Scientist: The target is the ribonuclease P protein component from an unclassified Bacteroidota.

Target sequence: METNGNTFKKAERLHSVTLISSLFEHGKSMFVYPFKVVFWETSEVVFPPVQILVVVPKRTFKHAVDRNRIKRLIREAYRTNKQLLWEKRSKDAQQLLIGFVYVGKTILSYAEIEKKLILVLHRLS

Starting binder: NLELLLDFIEGEFEDGEPDDSKFWIRVAGVPMSLSELIEYFRRKYEETGNEVYLEVVNYLEKLQ

A model of the two together, with the target as the first chain:
Amino acid sequence: METNGNTFKKAERLHSVTLISSLFEHGKSMFVYPFKVVFWETSEVVFPPVQILVVVPKRTFKHAVDRNRIKRLIREAYRTNKQLLWEKRSKDAQQLLIGFVYVGKTILSYAEIEKKLILVLHRLS
Amino acid sequence: NLELLLDFIEGEFEDGEPDDSKFWIRVAGVPMSLSELIEYFRRKYEETGNEVYLEVVNYLEKLQ
Repeated sequence: METNGNTFKKAERLHSVTLISSLFEHGKSMFVYPFKVVFWETSEVVFPPVQILVVVPKRTFKHAVDRNRIKRLIREAYRTNKQLLWEKRSKDAQQLLIGFVYVGKTILSYAEIEKKLILVLHRLS
Repeated sequence: NLELLLDFIEGEFEDGEPDDSKFWIRVAGVPMSLSELIEYFRRKYEETGNEVYLEVVNYLEKLQ
């Protein structure tokens, strides 16, 4: 039942191998604990205006259940706040690619993750 | 930031997505097979000389 319009849409997930390579090869970065954020504007003006990926490094969190919990928290925080960024982007803006890399050593609360993710969205807008 | 590519790839193959276990990685909207993905990153290594791409190839080859 979770597929009925309350999910993070597939088109918003960064999935192109070419764009993923470009993001990590050429992207700019910033730091807002617990995130290292990599970002890159493509040469295209296309919908959706933003695509994201999420990284939780195996070297920091050895159990997949913990990595998946962190990914879910980040994706939920993004899903509910992405309009802060999307409404600021002009319809003529180049598409923005974002990698959220969790660099915290513990699993922060949703409230803390959301607070910091909102700050990231404001800095990117 | 290229070092983060391997972290991302590892997560995509090892962490699993509950209801969409196919890889999210695509070319022009078409899912890539494991073999096609290996070839893509091998070509990136040949083009750039960046060893991170070879590390990604080595990781993916172990999954075959």

All structures and binding effects here are computed, not measured.

What does p.Asn1Gln + p.Asp19Glu + p.Trp24Ile + p.Ile25Tyr do to the binder?

Colleague: It ranks far worse than the start, which remains the running best. Originally, binder Asn1 rests against target Phe24 and Val38 and hydrogen-bonds to the Gly27 backbone, while binder Trp24 and Ile25 cover target Arg13, His15 and Val17. The mutant cannot be placed reliably, and no single mutation can be blamed.

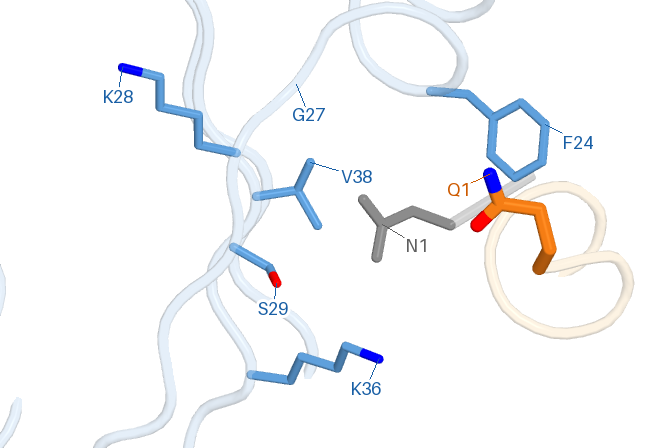
The p.Asn1Gln site, with the old side chain gray, the new one orange, and target residues including Phe24, Gly27 and Val38 blue. Here and below, any dashes link polar atoms that lie close in one sampled model; the discussion ignores those that don't recur across predictions.

Scientist: What about p.Phe8Tyr?

Colleague: It ranks about the same and is not kept. Either ring sits against target Ile20, Phe24, Leu53 and Val55, so this hydrophobic patch seems to tolerate the added hydroxyl. Binder Glu17 loses its salt bridge to target Arg75 at no evident cost.

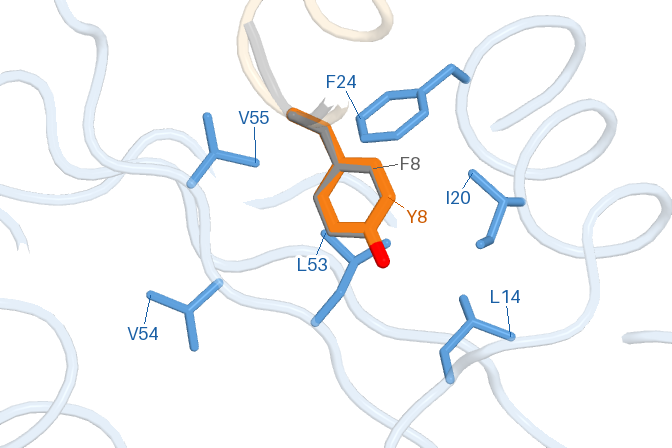
The p.Phe8Tyr site with target Ile20, Phe24, Leu53 and Val55.

Scientist: And p.Glu17Gln + p.Arg26His + p.Met32Arg + p.Tyr40Asp?

Colleague: That mutant comes out behind in the prediction. Neutral Gln17 gives up the salt bridges to target Arg13 and Arg75, and His26 lacks the backbone hydrogen bonds to target His15 and Val17. Binder positions 32 and 40 now put charges beside the target's hydrophobic Val17, plausibly a poor match. The whole binder also shifts, which blurs the individual effects.

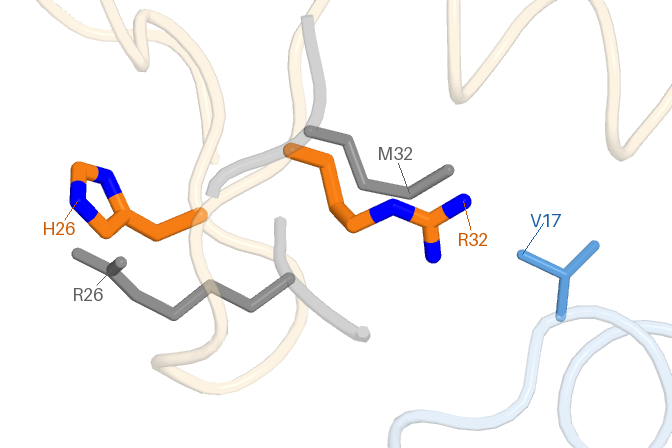
The p.Arg26His + p.Met32Arg sites near target Val17, with the old binder overlaid on the new pose.

Scientist: How does p.Asp19Glu fare alone?

Colleague: It is predicted to destabilize the complex greatly. Neither aspartate nor glutamate makes a lasting target contact from this binder loop position, so the contacts do not explain the result. Perhaps the shorter side chain helps shape the loop.

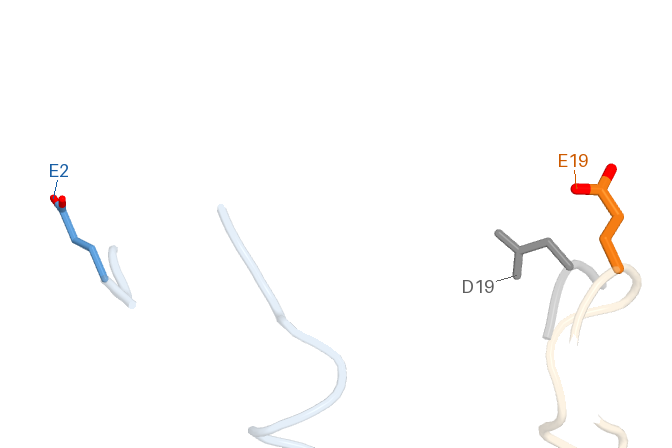
The p.Asp19Glu site with target Glu2.

Scientist: What happens with p.Asn1Pro + p.Asp7Glu + p.Glu17Ala + p.Asp19Glu?

Colleague: The modelled interface deteriorates. Binder Pro1 still touches target Val38 but loses Phe24 and the hydrogen bond to Gly27. Binder Glu7 keeps the salt bridge to target Arg59, whereas Ala17 can form none, and binder Glu14 lets go of target Lys58. The setback is smaller than with p.Asp19Glu alone, so that mutation's cost may depend on context.

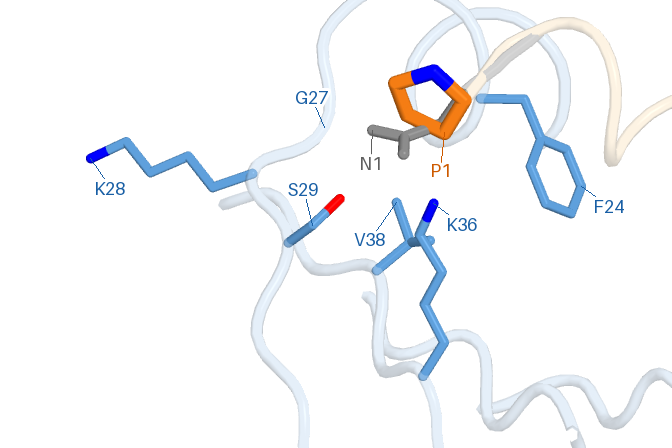
The p.Asn1Pro site with target Phe24, Gly27 and Val38.

Scientist: What does p.Phe23Leu do?

Colleague: The prediction is essentially level, and the start stays the running best. Neither side chain at this binder loop position steadily engages the target. Binder Glu17 loses its salt bridge to target Arg13, suggesting that this pairing is dispensable.

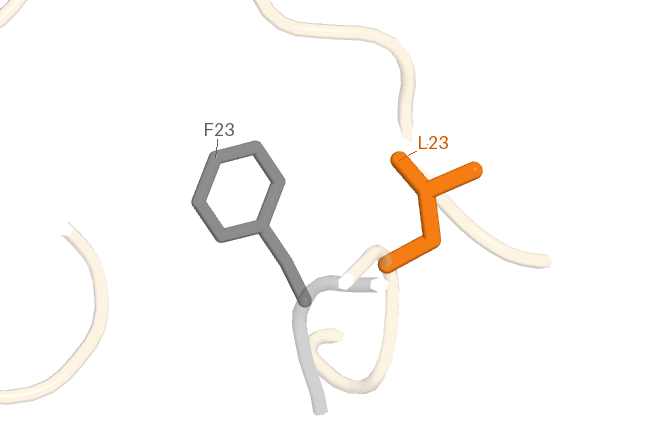
The p.Phe23Leu site, with no target residue near enough to draw.

Scientist: And p.Asn1Tyr?

Colleague: It is predicted to weaken binding sharply. Asparagine's small polar side chain fits beside target Phe24, Gly27 and Val38, while the tyrosine mutant has no dependable binding arrangement. The bulky ring may not suit that spot, though there are no new contacts to check this against.

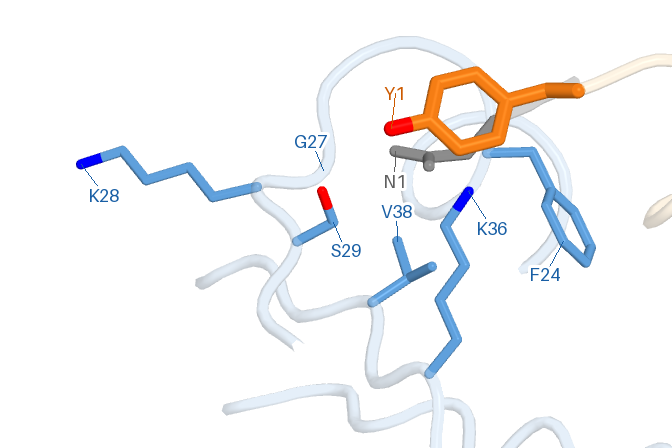
The p.Asn1Tyr site with target Phe24, Gly27 and Val38.

Scientist: How about p.Asn1Val + p.Leu4Val + p.Asp20Trp + p.Trp24Tyr?

Colleague: It comes out far behind in the prediction, with its position on the target uncertain. Binder Leu4 reaches target Phe24, Lys36 and Val101, and the shorter valine may fall short. The mutations also remove the amide of binder Asn1 and the charge that pairs binder Asp20 with target Lys10, so several causes are possible.

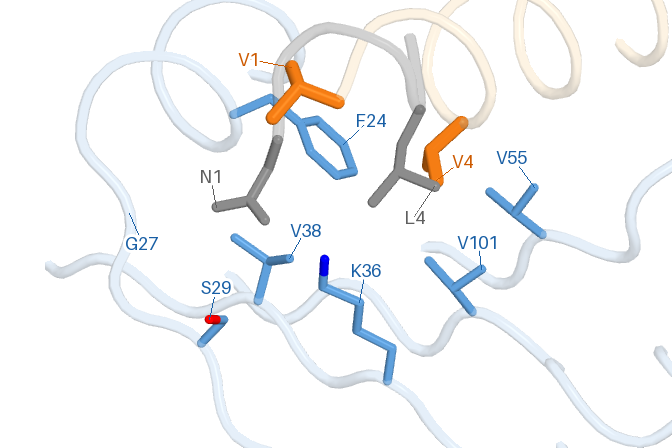
The p.Asn1Val + p.Leu4Val sites with target Phe24, Lys36, Val38 and Val101.

Scientist: What comes of p.Asn1His + p.Asp20Glu + p.Arg26Pro + p.Phe41Asp?

Colleague: It ranks far worse, and no trustworthy complex emerges. In the running best, binder Arg26 pairs its backbone with target His15 and Val17, and proline has no backbone NH to donate. Binder Phe41 lies against target Val17, where aspartate would replace a hydrophobic ring with a charge. Both are plausible liabilities, but neither is isolated.

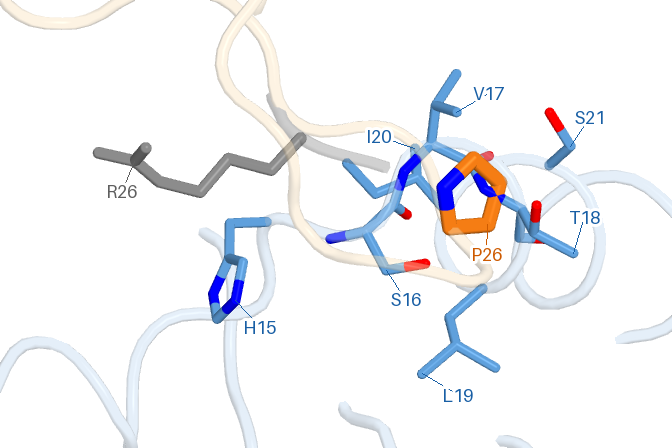
The p.Arg26Pro site near target His15, Ser16 and Val17, with the mutant overlaid on the earlier design's pose.

Scientist: And p.Phe8Tyr + p.Ile25Gln + p.Val27Asp + p.Asn50Lys?

Colleague: This mutant is predicted to stabilize the complex and becomes the running best, with all four mutations carried forward. Binder Lys50 forms a salt bridge with target Glu25, where asparagine had no steady contact. Binder position 25, formerly just leaning on target Val17, now makes the backbone hydrogen bonds to His15 and Val17 in place of binder Arg26.

Binder Tyr8 keeps the same hydrophobic neighbours, and Asp27 has no lasting target contact. Since p.Phe8Tyr alone is neutral, the new charge pair and rearranged loop are likelier explanations, though they cannot be separated.

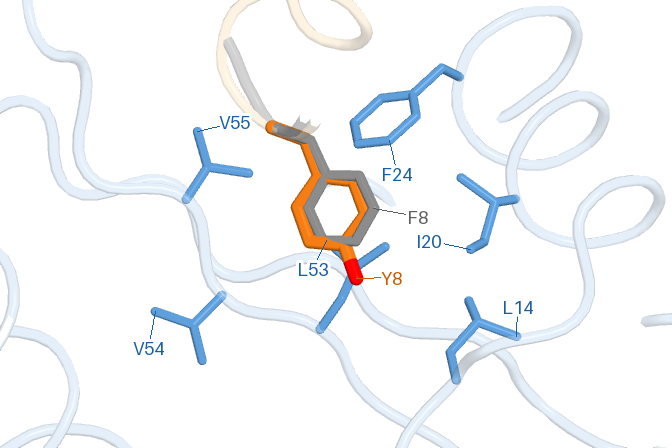
The p.Phe8Tyr site among target Leu14, Ile20, Phe24, Leu53 and Val55.

Scientist: On that background, what does p.Leu2Phe + p.Tyr8Phe + p.Asp15Ala + p.Gln25Ile do?

Colleague: It is predicted to weaken binding. Binder Phe2 loses leucine's packing and backbone hydrogen bond with target Phe24. Binder Ala15 gives up salt bridges to target Arg67 and Lys71 and a hydrogen bond to Asn68. Binder positions 8 and 25 keep their contacts, which points toward the other mutations and shows that the loop's backbone pairing does not require glutamine.

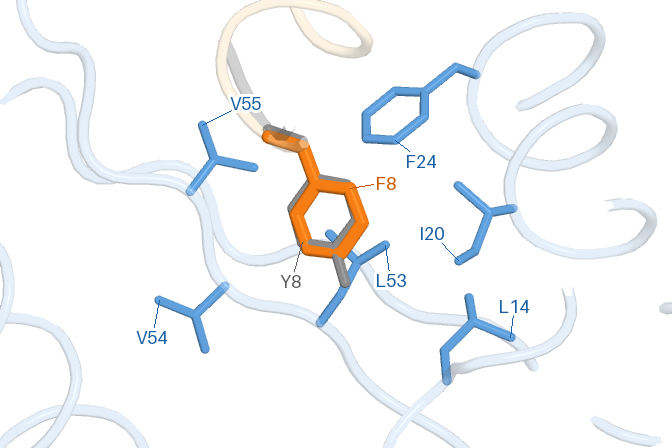
The p.Tyr8Phe site with target Ile20, Phe24, Leu53 and Val55.

Scientist: What about p.Asn1Gln + p.Tyr8Phe + p.Asp19Glu + p.Tyr40Phe?

Colleague: The modelled interface deteriorates badly. Binder Gln1 only grazes target Phe24, without asparagine's hydrogen bonds to Gly27 and Lys36, and binder Leu2 comes away from target Phe24 and Glu25. Both new phenylalanines still meet the target. The loosened N-terminus may matter, but so may p.Asp19Glu, which is costly alone in the starting design.

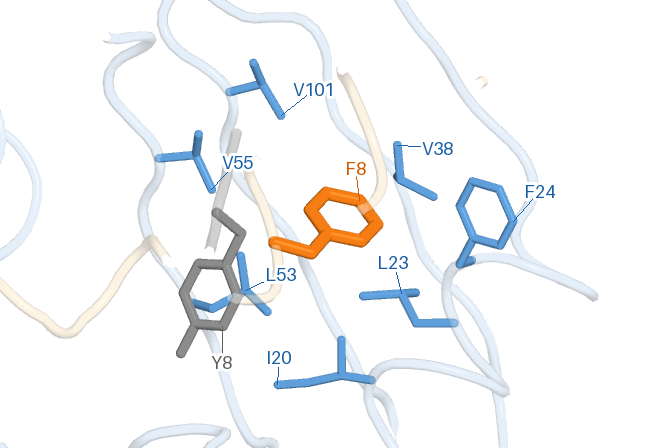
The p.Tyr8Phe site with target Ile20, Leu23, Phe24, Val38 and Leu53.

Scientist: How does p.Leu2Ala + p.Tyr8Phe + p.Gln25Leu + p.Tyr40Phe compare?

Colleague: It ranks far worse than the running best. Binder Ala2 loses leucine's hold on target Phe24 and Glu25, and binder Leu25 touches target His15 and Val17 without the backbone hydrogen bonds. The binder settles differently, with its Leu4 leaving target Lys36 and Val101. Loosening both the first helix and the loop may allow that movement.

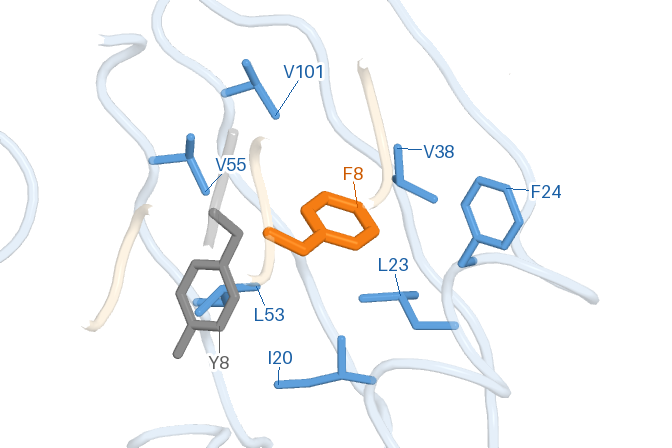
The p.Tyr8Phe site with target Leu23, Phe24, Val38 and Leu53.

Scientist: And p.Leu2Met + p.Asp20Tyr + p.Arg26Phe + p.Leu37Val?

Colleague: The prediction puts it behind. Binder Met2 still lies against target Phe24 and Glu25 but lacks the backbone hydrogen bond. The other mutated positions lose contacts that were only marginal. Elsewhere, target Glu25 loses its salt bridge with binder Lys50 and its packing with binder Tyr53, which may outweigh new hydrogen bonds to target Ser16, Thr18 and Ser21.

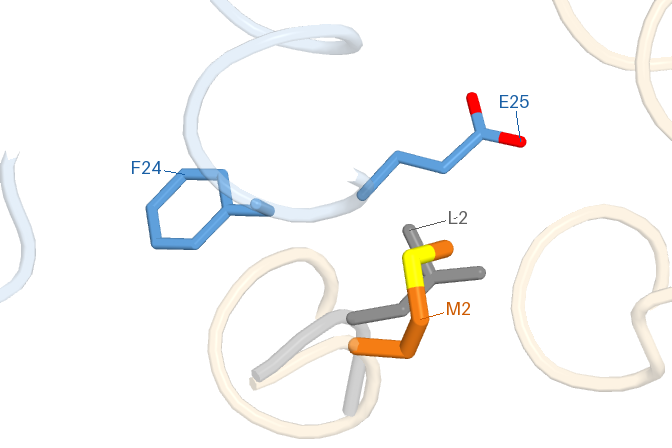
The p.Leu2Met site with target Phe24 and Glu25.

Scientist: What happens with p.Leu4Met + p.Asp7Ile + p.Gly11Tyr + p.Glu14Asp?

Colleague: It is predicted to destabilize the complex severely. Binder Met4 adds target Val38 to its neighbours, Tyr11 reaches target Val55, Val56 and Arg67, and Asp14 stays paired with target Lys58. However, binder Ile7 trades the salt bridge with target Arg59 for contact with Pro57, and binder Asp15 loses its bridge to target Lys71. Extra packing apparently does not replace charge pairing on this basic surface.

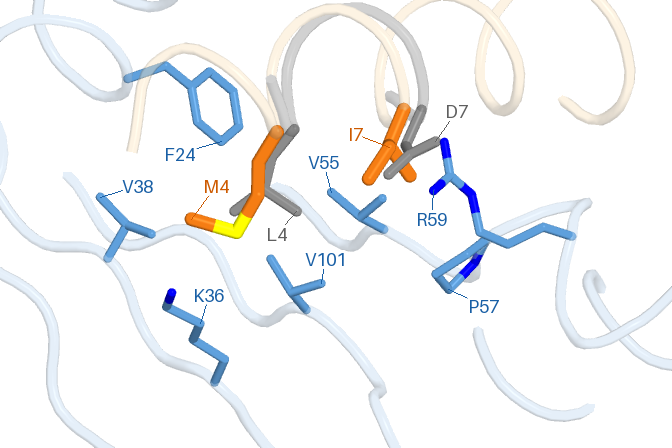
The p.Leu4Met + p.Asp7Ile sites with target Phe24, Val38, Pro57 and Arg59.

Scientist: How about p.Leu4His + p.Tyr8Gly + p.Leu37Lys + p.Lys44Glu?

Colleague: It falls far behind in the prediction and has no reliable placement. Glycine removes the binder ring covering target Ile20, Phe24, Leu53 and Val55 and may loosen the helix, while histidine makes binder position 4 more polar. Binder Lys44, a partner of target Glu25, becomes an acid that could repel it. Any of these could contribute.

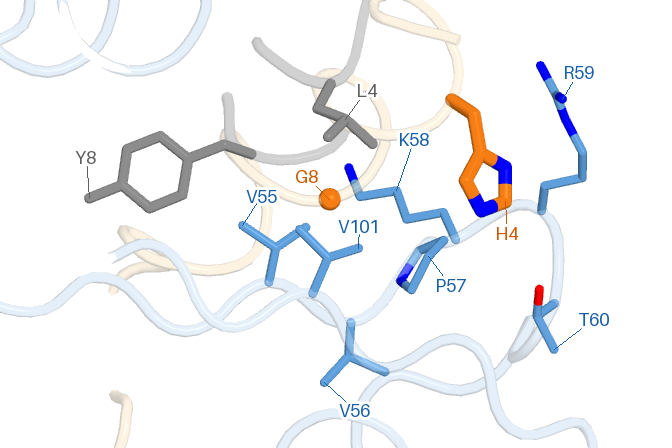
The p.Leu4His + p.Tyr8Gly sites with target Val55, Pro57, Arg59 and Val101.

Scientist: What does p.Arg26Asn do?

Colleague: It is predicted to strengthen binding and is kept in the new running best. Both arginine and asparagine only brush target Val17, so direct contact does not explain the gain. Elsewhere, binder Asp27 gains a hydrogen bond to target Thr18, and binder Glu12 a salt bridge to target Arg13. Asparagine may settle the loop, or shedding a positive charge may suit this basic target.

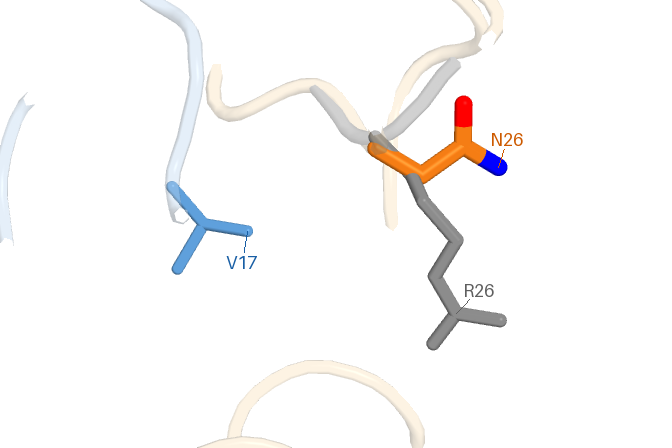
The p.Arg26Asn site with target Val17.

Scientist: And from there, p.Asn1Leu + p.Leu2Trp + p.Tyr8Val + p.Asp15Gln?

Colleague: It ranks far worse. Binder Leu1 keeps its packing but loses the hydrogen bond to target Gly27, and Trp2 does not hold target Phe24 and Glu25 as leucine does. The smaller Val8 no longer reaches target Ile20, and neutral Gln15 loses the salt bridges to target Arg67 and Lys71. These losses may add up.

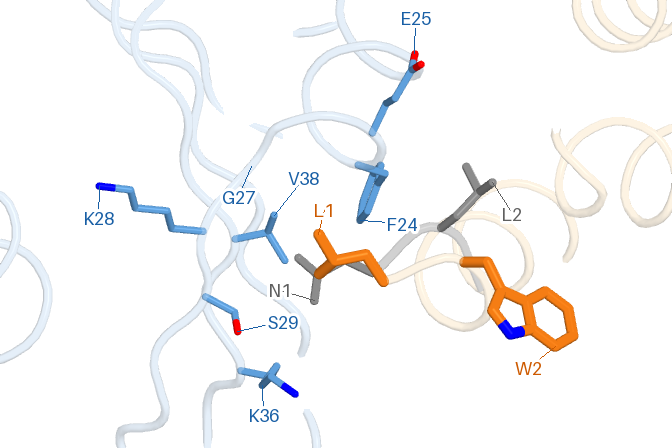
The p.Asn1Leu + p.Leu2Trp sites with target Phe24, Glu25, Gly27 and Val38.

Scientist: Which design is best overall?

Colleague: The one carrying p.Phe8Tyr + p.Ile25Gln + p.Arg26Asn + p.Val27Asp + p.Asn50Lys. It ranks better than the start, and its interface is predicted with confidence.

Final binder: NLELLLDYIEGEFEDGEPDDSKFWQNDAGVPMSLSELIEYFRRKYEETGKEVYLEVVNYLEKLQ

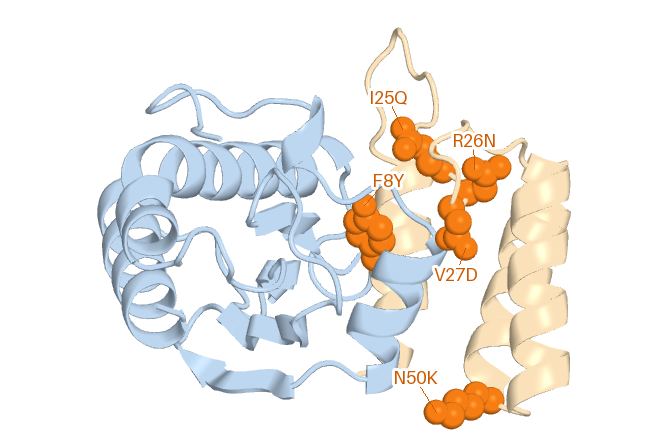
The final complex, with the target pale blue, the binder pale orange, and side chains that differ from the start as orange spheres.

Scientist: So what does this target want from a binder?

Colleague: The predictions favor a hydrophobic helix face around target Phe24, made of binder Leu2, Leu4, Leu5 and an aromatic ring at position 8, either phenylalanine or tyrosine. Binder Asn1 precedes it, hydrogen-bonding to the backbone of target Gly27.

They also favor matched charges. Binder Asp7, Glu12, Glu14 and Asp15 face target Arg59, Arg13, Lys58 and the Arg67 and Lys71 pair, respectively, while binder Lys44, Lys50 and Tyr53 surround target Glu25. Around target Val17, they favor hydrophobic cover from binder Trp24, Met32, Leu37, Tyr40 and Phe41, with backbone pairing from binder position 25, followed by Asn26 and Asp27.

The predictions argue against tyrosine at binder position 1 and glutamate at 19, even though the latter makes no steady target contact. Less directly, since the evidence comes from combined mutations, they disfavor other replacements of binder Asn1 or Leu2, shrinking position 8, neutralizing binder Asp7 or Asp15, and putting charges into the cover over target Val17.